# Side-chain replacements in a nanobody designed against a haloacid dehalogenase

The target was a haloacid dehalogenase from Fructobacillus.

Target sequence: MSGKEYLIFDLDGTLVDSMPFWENLATELLHRHGIDQLPADLHDRIQTMTLTDSAVFIQELFALPVTAESLAQEMRALMDQHYRNDIPLKVGVYAYLQNAYQSGRKIVLATASSSVLAKDCLRRLKLLPFFDFVFFCEDVGQDKTQPTIYQAAARYFGQQPNKISVYEDALYAASTAKRAGFHLIGVYDHQSKKEWTDLQNLADETIDFATVVKGENK

Starting nanobody, numbered sequentially along the chain: EVQLLESGGGEVQPGGSLRLSCAASGFTLSDYYMSWYRQAPGKQREWVSEIRKDGETKYAESVKGRFTISRDNAKNTLYLQMSSLRAEDTAVYYCAKLTVKLFFLYVSHWGQGTLVTVKP

Here is the predicted structure of the unmutated complex.
């Protein structure tokens, strides 16, 4: 069992397998607008765009008879439905959280996801009982380029950062937590594969929850 | 590897001007969203300005009309032209390389910072 006595988990890409749904979002949107033949480079182009910018790009490229703002709202609504209904746990996560909880570790969530989406997702996946508290970037007023959300969790625990483990799959957020003095556990996620070597070099420990489940019974 | 090296900070009188530079290496600056952030003593680091891949710029309300972000793609360098400087602008200024994940912007790399001091 990795980690300190006080644990902070990220949601997307760490506990839940949301990344494939975000990756498929443009395809899903365009299908709903009757466009099934997509340029081979669409996904690669959109990966470098914000949701708002991608909506502008898509609207212009396909000459869609709606505003880019309307498309962006539609994209958000599609993801809302996926959080409420479809996005699964990453393999091995439930057992890991259960073991951490049963060992007496204190566990909180720190997420950039909106509070409505995250709560609906956590409720559906029966994760809420494991968490003492759920911190949202929207409530602390800063995204994970700033350590604010991790520091709020540290204040909640009444502990110094070096007594607390942060589980993150995204290099940028992991870098923030490490710089702020937290013990960092880098979480493997396929969508972040290109950054994995950098995350391994940065982190104090790494984990792939799926390998914990695949017959490594101890 | 990826490096961001800020320069151009210093002391200036109120109402004065400074031009900050950020020399980028290890990546092509124009392939990414780029930003300036600042951190005043005892405060959280805050966003100041952004330049997008297509050259579109955005500014925090506190600096709009006074600061101008720009880049020189041939020199792989980001700039922040600051004018009408105020005591509140005193901070360490950071260059930031942004990346996109899940359609949202994130800082992937920070520079070391350059200090701007506006004297009373």

All structures and binding outcomes described here were predicted by computation, and none was measured in an experiment.

1. The candidate V100I+F103V ranked lower than the starting design. Both replacements lay in the binder's third hypervariable loop, CDR3. Neither sequence could be placed reliably on the target, so contacts could not explain the difference.

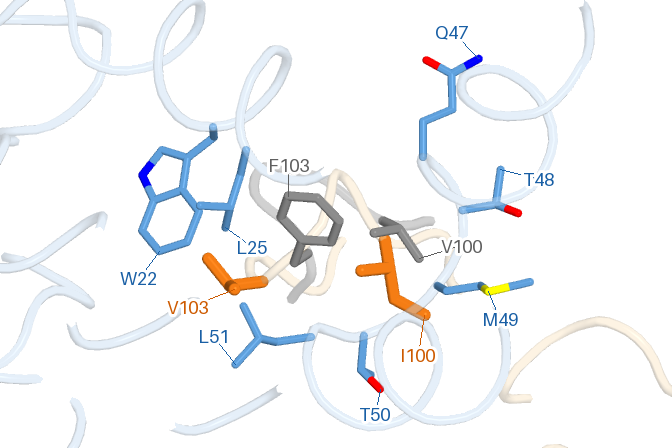
V100I+F103V near target Trp22, Met49 and Leu51, with old side chains gray, new ones orange and target residues blue. Throughout, dashed lines are the polar contacts of just the one model drawn; the description keeps to bonds found in a majority of the models.

2. V100H+F103Y also came out behind the start in the prediction. More polar, ring-bearing side chains at the same positions left the binding mode unresolved, and the starting design was kept.

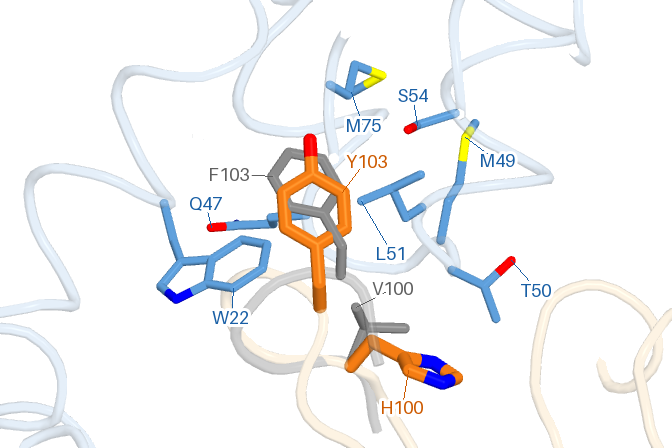
V100H+F103Y with target Trp22, Met49 and Leu51.

3. L102M+F103G was a predicted gain and became the best design so far. CDR3 now took up a defined position: Met102 lay against target Asp12, Met19 and Trp22, and Gly103 formed a main-chain hydrogen bond with the backbone of target Leu51. Flexible methionine plausibly suited this largely nonpolar patch, while glycine may have eased the loop's approach. The two effects were not separated.

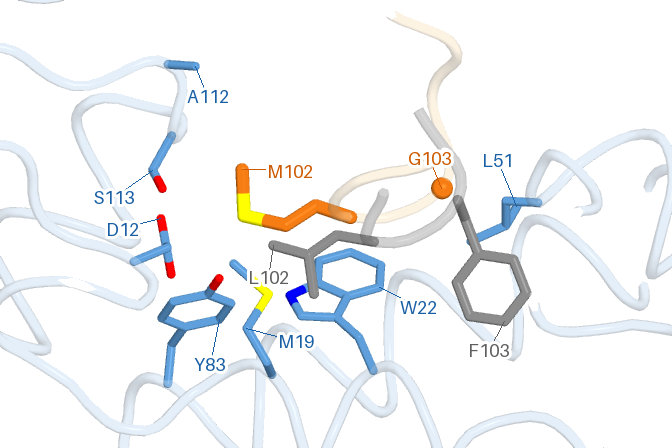
L102M+F103G with target Asp12, Met19, Trp22 and Leu51.

4. D31Q+G103V ranked far lower than candidate 3, and no dependable complex emerged. Asp31 in CDR1 had only grazed target Thr48, whereas Gly103 had bonded to target Leu51. A branched valine restricting the loop was therefore the likelier cause, though this was not isolated.

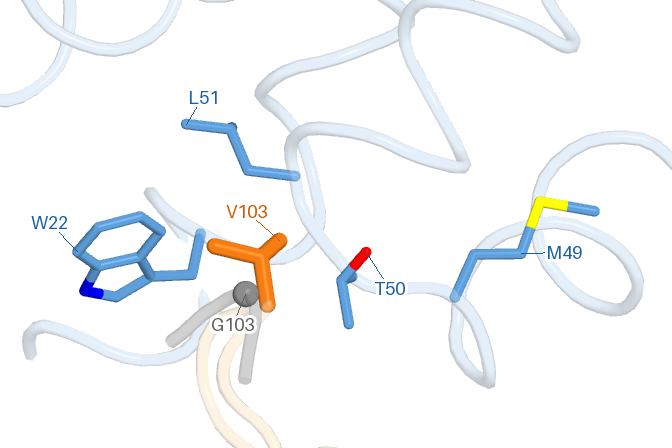
G103V with target Trp22, Thr50 and Leu51.

5. Y33F+Y106F was predicted to be very harmful. Tyr33 in CDR1 had rested on target Met49 and hydrogen-bonded to Asp53, while Tyr106 in CDR3 had touched target Asp143 and Tyr172. Removing both hydroxyls left the binder's placement uncertain, possibly because phenylalanine could not bond to Asp53.

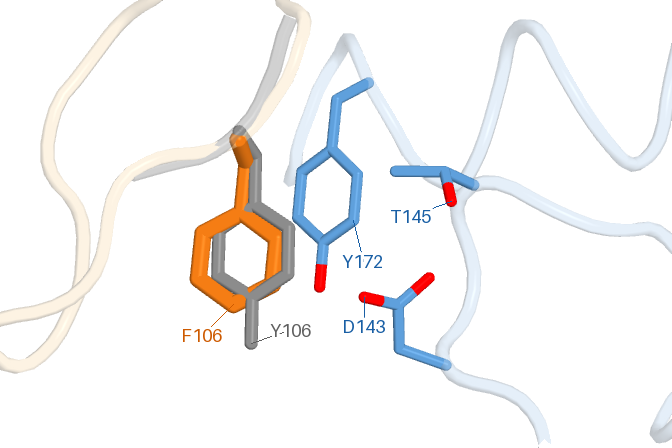
Y106F with target Asp143, Thr145 and Tyr172.

6. K101R+M102F brought a large predicted loss and no settled binding mode. Lys101 in CDR3 had formed a salt bridge with target Asp169 and contacted Met19 and Ala170. Since arginine preserved the charge, a poor fit of rigid phenylalanine in the space held by Met102 seemed the more plausible explanation.

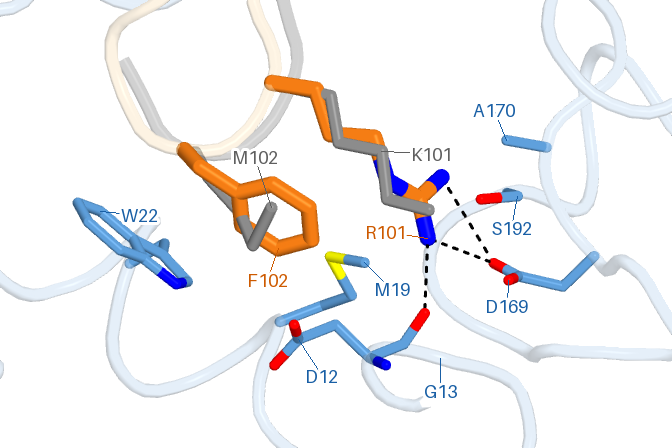
K101R+M102F with target Met19, Trp22 and Asp169.

7. E56S+M102L was inferior by the score, and candidate 3 was retained. Position 56 in CDR2 made no lasting target contact with either side chain, and Leu102 met target Asp12, Met19 and Trp22 as methionine had. The contacts thus left the loss unexplained.

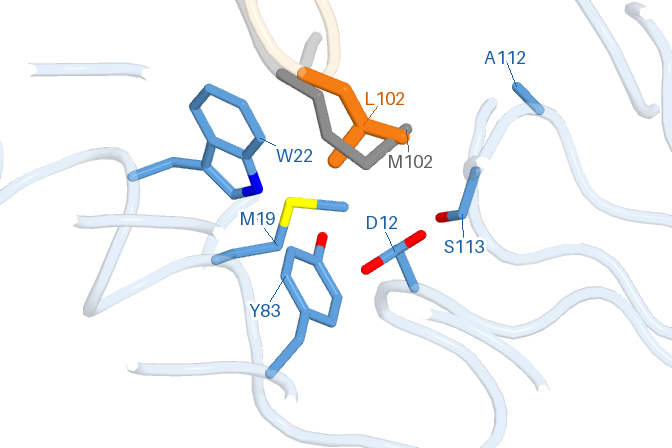
M102L with target Asp12, Met19 and Trp22.

8. Y32V+K53W came out far ahead in the prediction, and both replacements were carried forward. In CDR2, Lys53 had hydrogen-bonded to target Thr48 and the Asp44 backbone, whereas Trp53 lay against target Met49 and Asp53. Binder Tyr33 and Arg52 also gained packing against target Thr50 and Asp53, respectively. Position 32 in CDR1 merely lost a glancing contact with target Lys194, which suggested that the broad indole ring supplied most of the benefit.

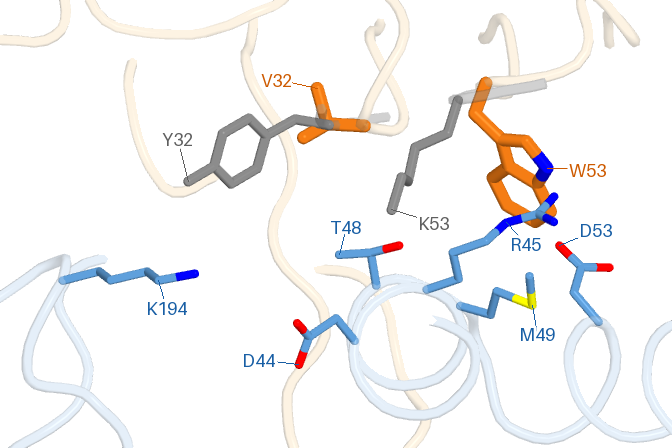
Y32V+K53W with target Thr48, Met49, Asp53 and Lys194.

9. W53V+M102F ranked far lower than candidate 8 and could not be positioned with confidence. It removed the ring covering target Met49 and Asp53 and again put phenylalanine at the position facing target Met19 and Trp22. Either replacement could have been responsible.

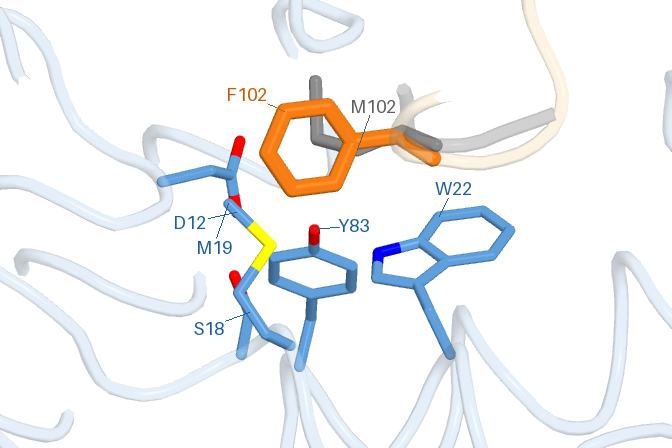
M102F with target Asp12, Met19 and Trp22.

10. For Y33H+L105D, the predicted loss was large and the complex ill-defined. Tyr33 had hydrogen-bonded to target Asp53 and the Thr50 backbone, partners that a shorter histidine might not reach. In CDR3, aspartate introduced a charge where Leu105 had offered nonpolar contact to target Thr50.

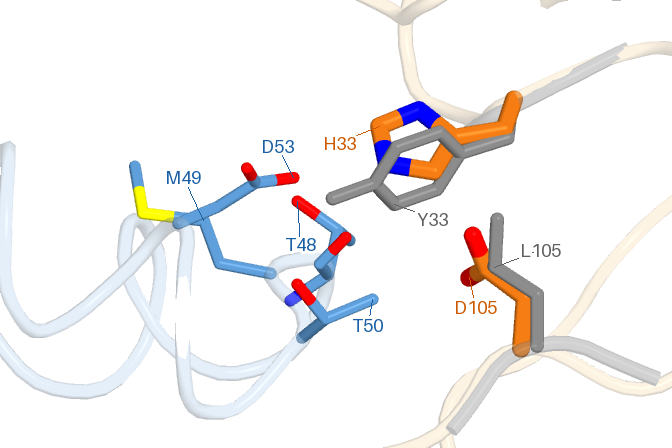
Y33H+L105D with target Met49, Thr50 and Asp53.

11. R52S+V100L fell far behind in the prediction, with no reliable placement. Serine could not reproduce the salt bridge between Arg52 in CDR2 and target Asp53. Leucine may also have been too long for the spot where Val100 had fitted against target Thr48 and Met49.

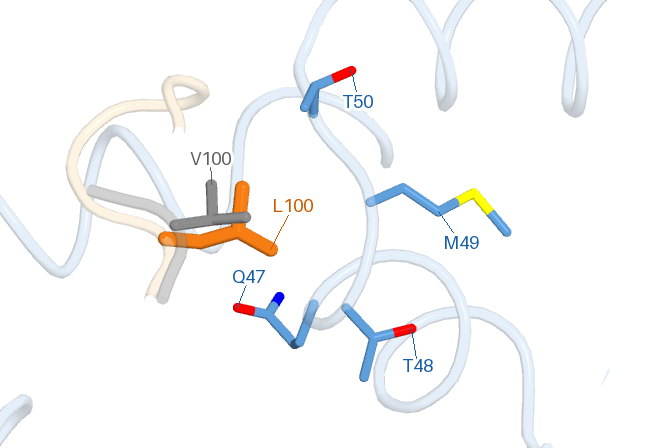
V100L with target Thr48, Met49 and Thr50.

12. Y33N+Y106D was far inferior by the score, and its binding mode was unresolved. Short polar side chains replaced two rings, one against target Met49 and Thr50 and the other against target Tyr172. Loss of that packing and of the Tyr33 hydrogen bonds was a likely reason.

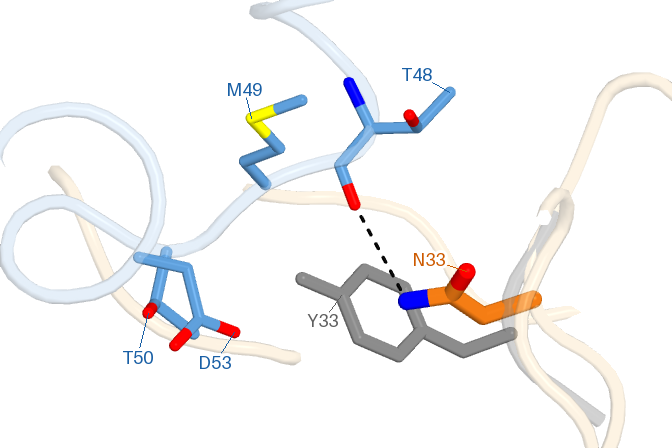
Y33N with target Met49, Thr50 and Asp53.

13. Y106D+H109Y was predicted to be strongly harmful. The binder shifted, and position 106 left target Tyr172 to brush Thr50 and Thr52. At the end of CDR3, His109 had hydrogen-bonded to target Asp198, but tyrosine found no stable partner. Either lost contact might have helped to orient the loop.

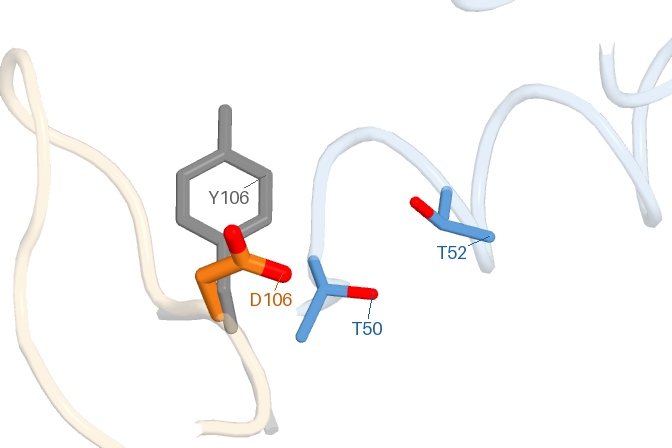
Y106D with target Thr50 and Thr52, the old binder overlaid on the new pose.

14. V100L+G103W ranked far lower and gave no trustworthy complex. Both replacements added bulk where CDR3 had run along target Thr48 to Leu51, so crowding was a reasonable inference.

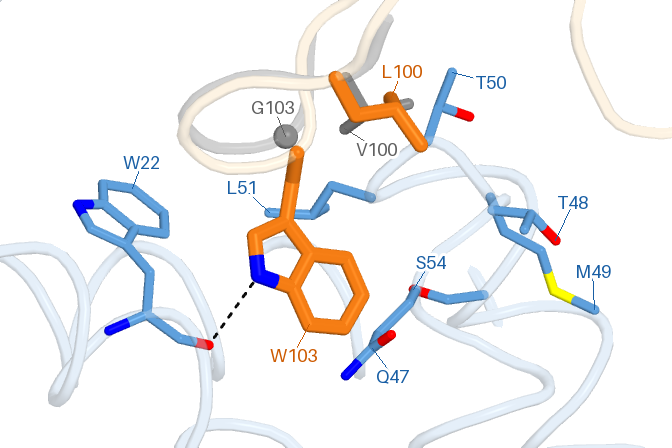
V100L+G103W with target Trp22, Thr48, Met49 and Leu51.

15. W53I+Y106H produced a large predicted loss. Ile53 only skimmed target Thr48, giving up the packing on Met49 and Asp53, and binder Tyr33 lost its hold on target Thr50. His106 stayed against target Tyr172 and added a hydrogen bond to it, while Val107 gained contact with target Thr145. Framework Arg45 gained a backbone hydrogen bond with target Gln146 but came near the like-charged Arg179. The new contacts apparently did not offset the loss of tryptophan.

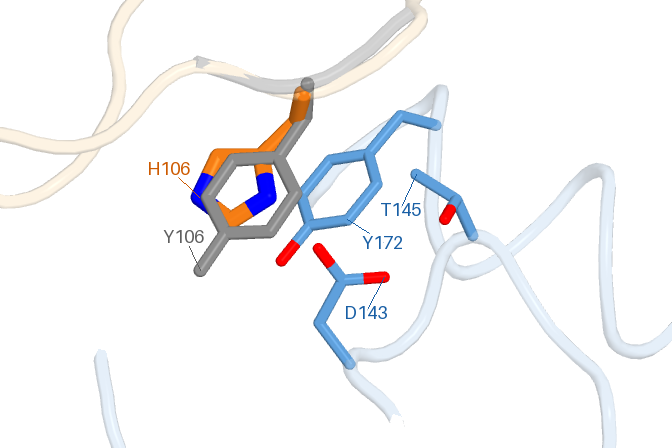
Y106H with target Asp143, Thr145 and Tyr172.

16. Y33K+G103Y came out far behind in the prediction, leaving candidate 8 the best design so far. Tyr103 kept the backbone bond to target Leu51 and reached a largely hydrophobic patch including Trp22, Leu25, Ile46 and Met75, so a large residue could be accommodated there. Lys33 formed a salt bridge with target Asp53 but lost Met49 and Thr50. That loss may have outweighed the added packing, or Tyr103 may have carried a cost of its own.

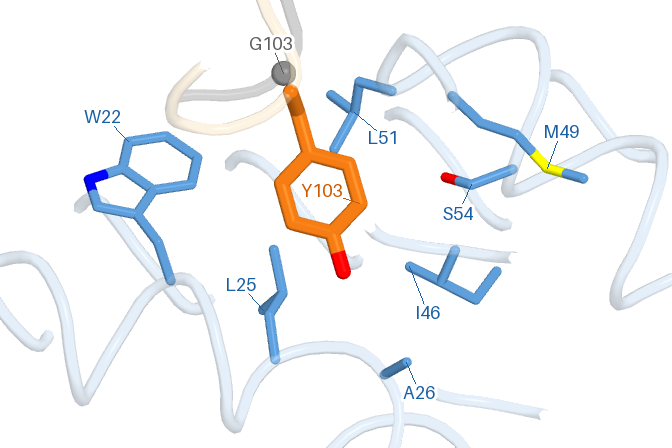
G103Y with target Trp22, Leu25, Ile46 and Leu51.

17. K101R+Y106H ranked higher than candidate 8 and became the best design so far. In candidate 8, Lys101 had hydrogen-bonded to target Ser192 in place of its earlier contacts. Arg101 restored the salt bridge with target Asp169 and the packing on Met19 and Ala170, and also bonded to the Asp12 backbone, plausibly through its longer reach and extra donors. His106 added a hydrogen bond to target Tyr172, and Val100 gained contact with target Thr50. Each replacement had appeared in a losing pair, which pointed to M102F and W53I as the likelier liabilities in candidates 6 and 15.

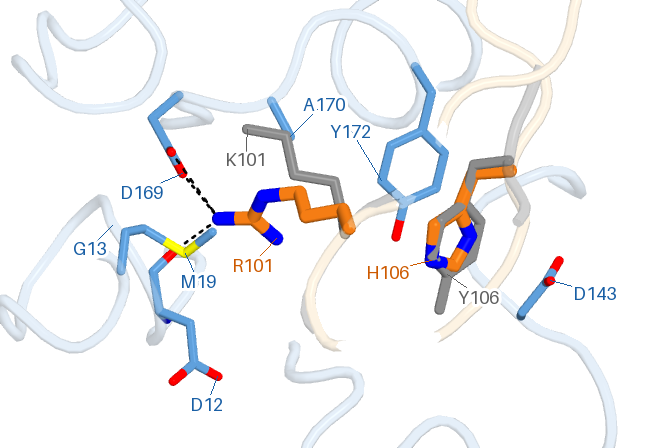
K101R+Y106H with target Asp12, Met19, Asp169 and Tyr172.

18. M102L+V107I was a predicted loss relative to candidate 17 and was not kept. Both CDR3 positions retained their target partners: Asp12, Met19 and Trp22 for position 102, and Thr145 for position 107. The contacts gave no explanation, although a second loss involving Leu102 suggested a preference for unbranched methionine.

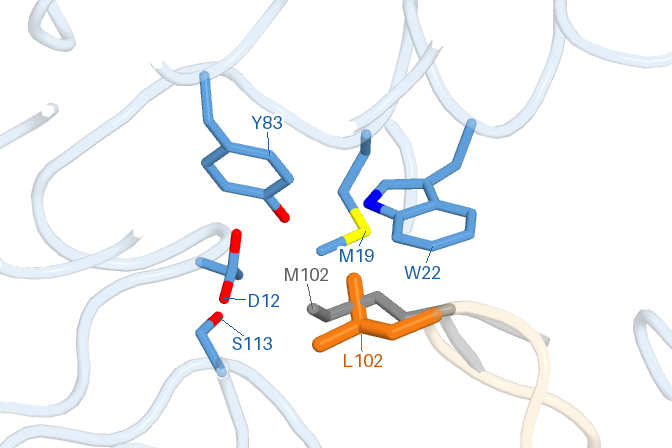
M102L with target Asp12, Met19, Trp22 and Tyr83.

Candidate 17 was the best design overall. It carried Y32V+K53W+K101R+L102M+F103G+Y106H, ranked far higher than the start and had a confidently predicted interface.

Final sequence: EVQLLESGGGEVQPGGSLRLSCAASGFTLSDVYMSWYRQAPGKQREWVSEIRWDGETKYAESVKGRFTISRDNAKNTLYLQMSSLRAEDTAVYYCAKLTVRMGFLHVSHWGQGTLVTVKP

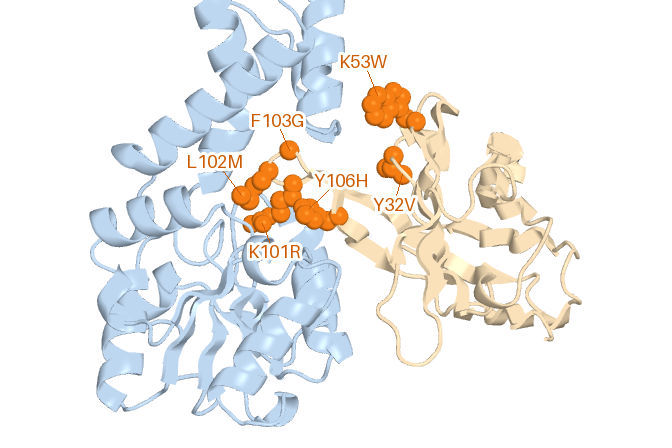
The whole final complex, with the target pale blue, the binder pale orange and side chains that differ from the start as orange spheres.

Against this target, the predictions favored a CDR3 with compact Val100 along target Thr48 to Thr50, long, cationic Arg101 at Asp169, flexible Met102 against Met19 and Trp22, and Gly103 paired with the Leu51 backbone. Further along the loop, nonpolar Leu105 and Val107 met target Thr50 and Thr145, and a hydrogen-bonding ring, His106, met Tyr172. The other loops converged on target Met49 and Asp53, where the preferred binder residues were a hydroxyl-bearing aromatic at 33, arginine at 52 and tryptophan at 53.

The predictions disfavored replacing binder Tyr33, shrinking residues 52 or 53, enlarging 100 or 103, using leucine or phenylalanine at 102, and placing aspartate at 105 or 106. Because every candidate paired two replacements, these preferences for single positions remained inferences.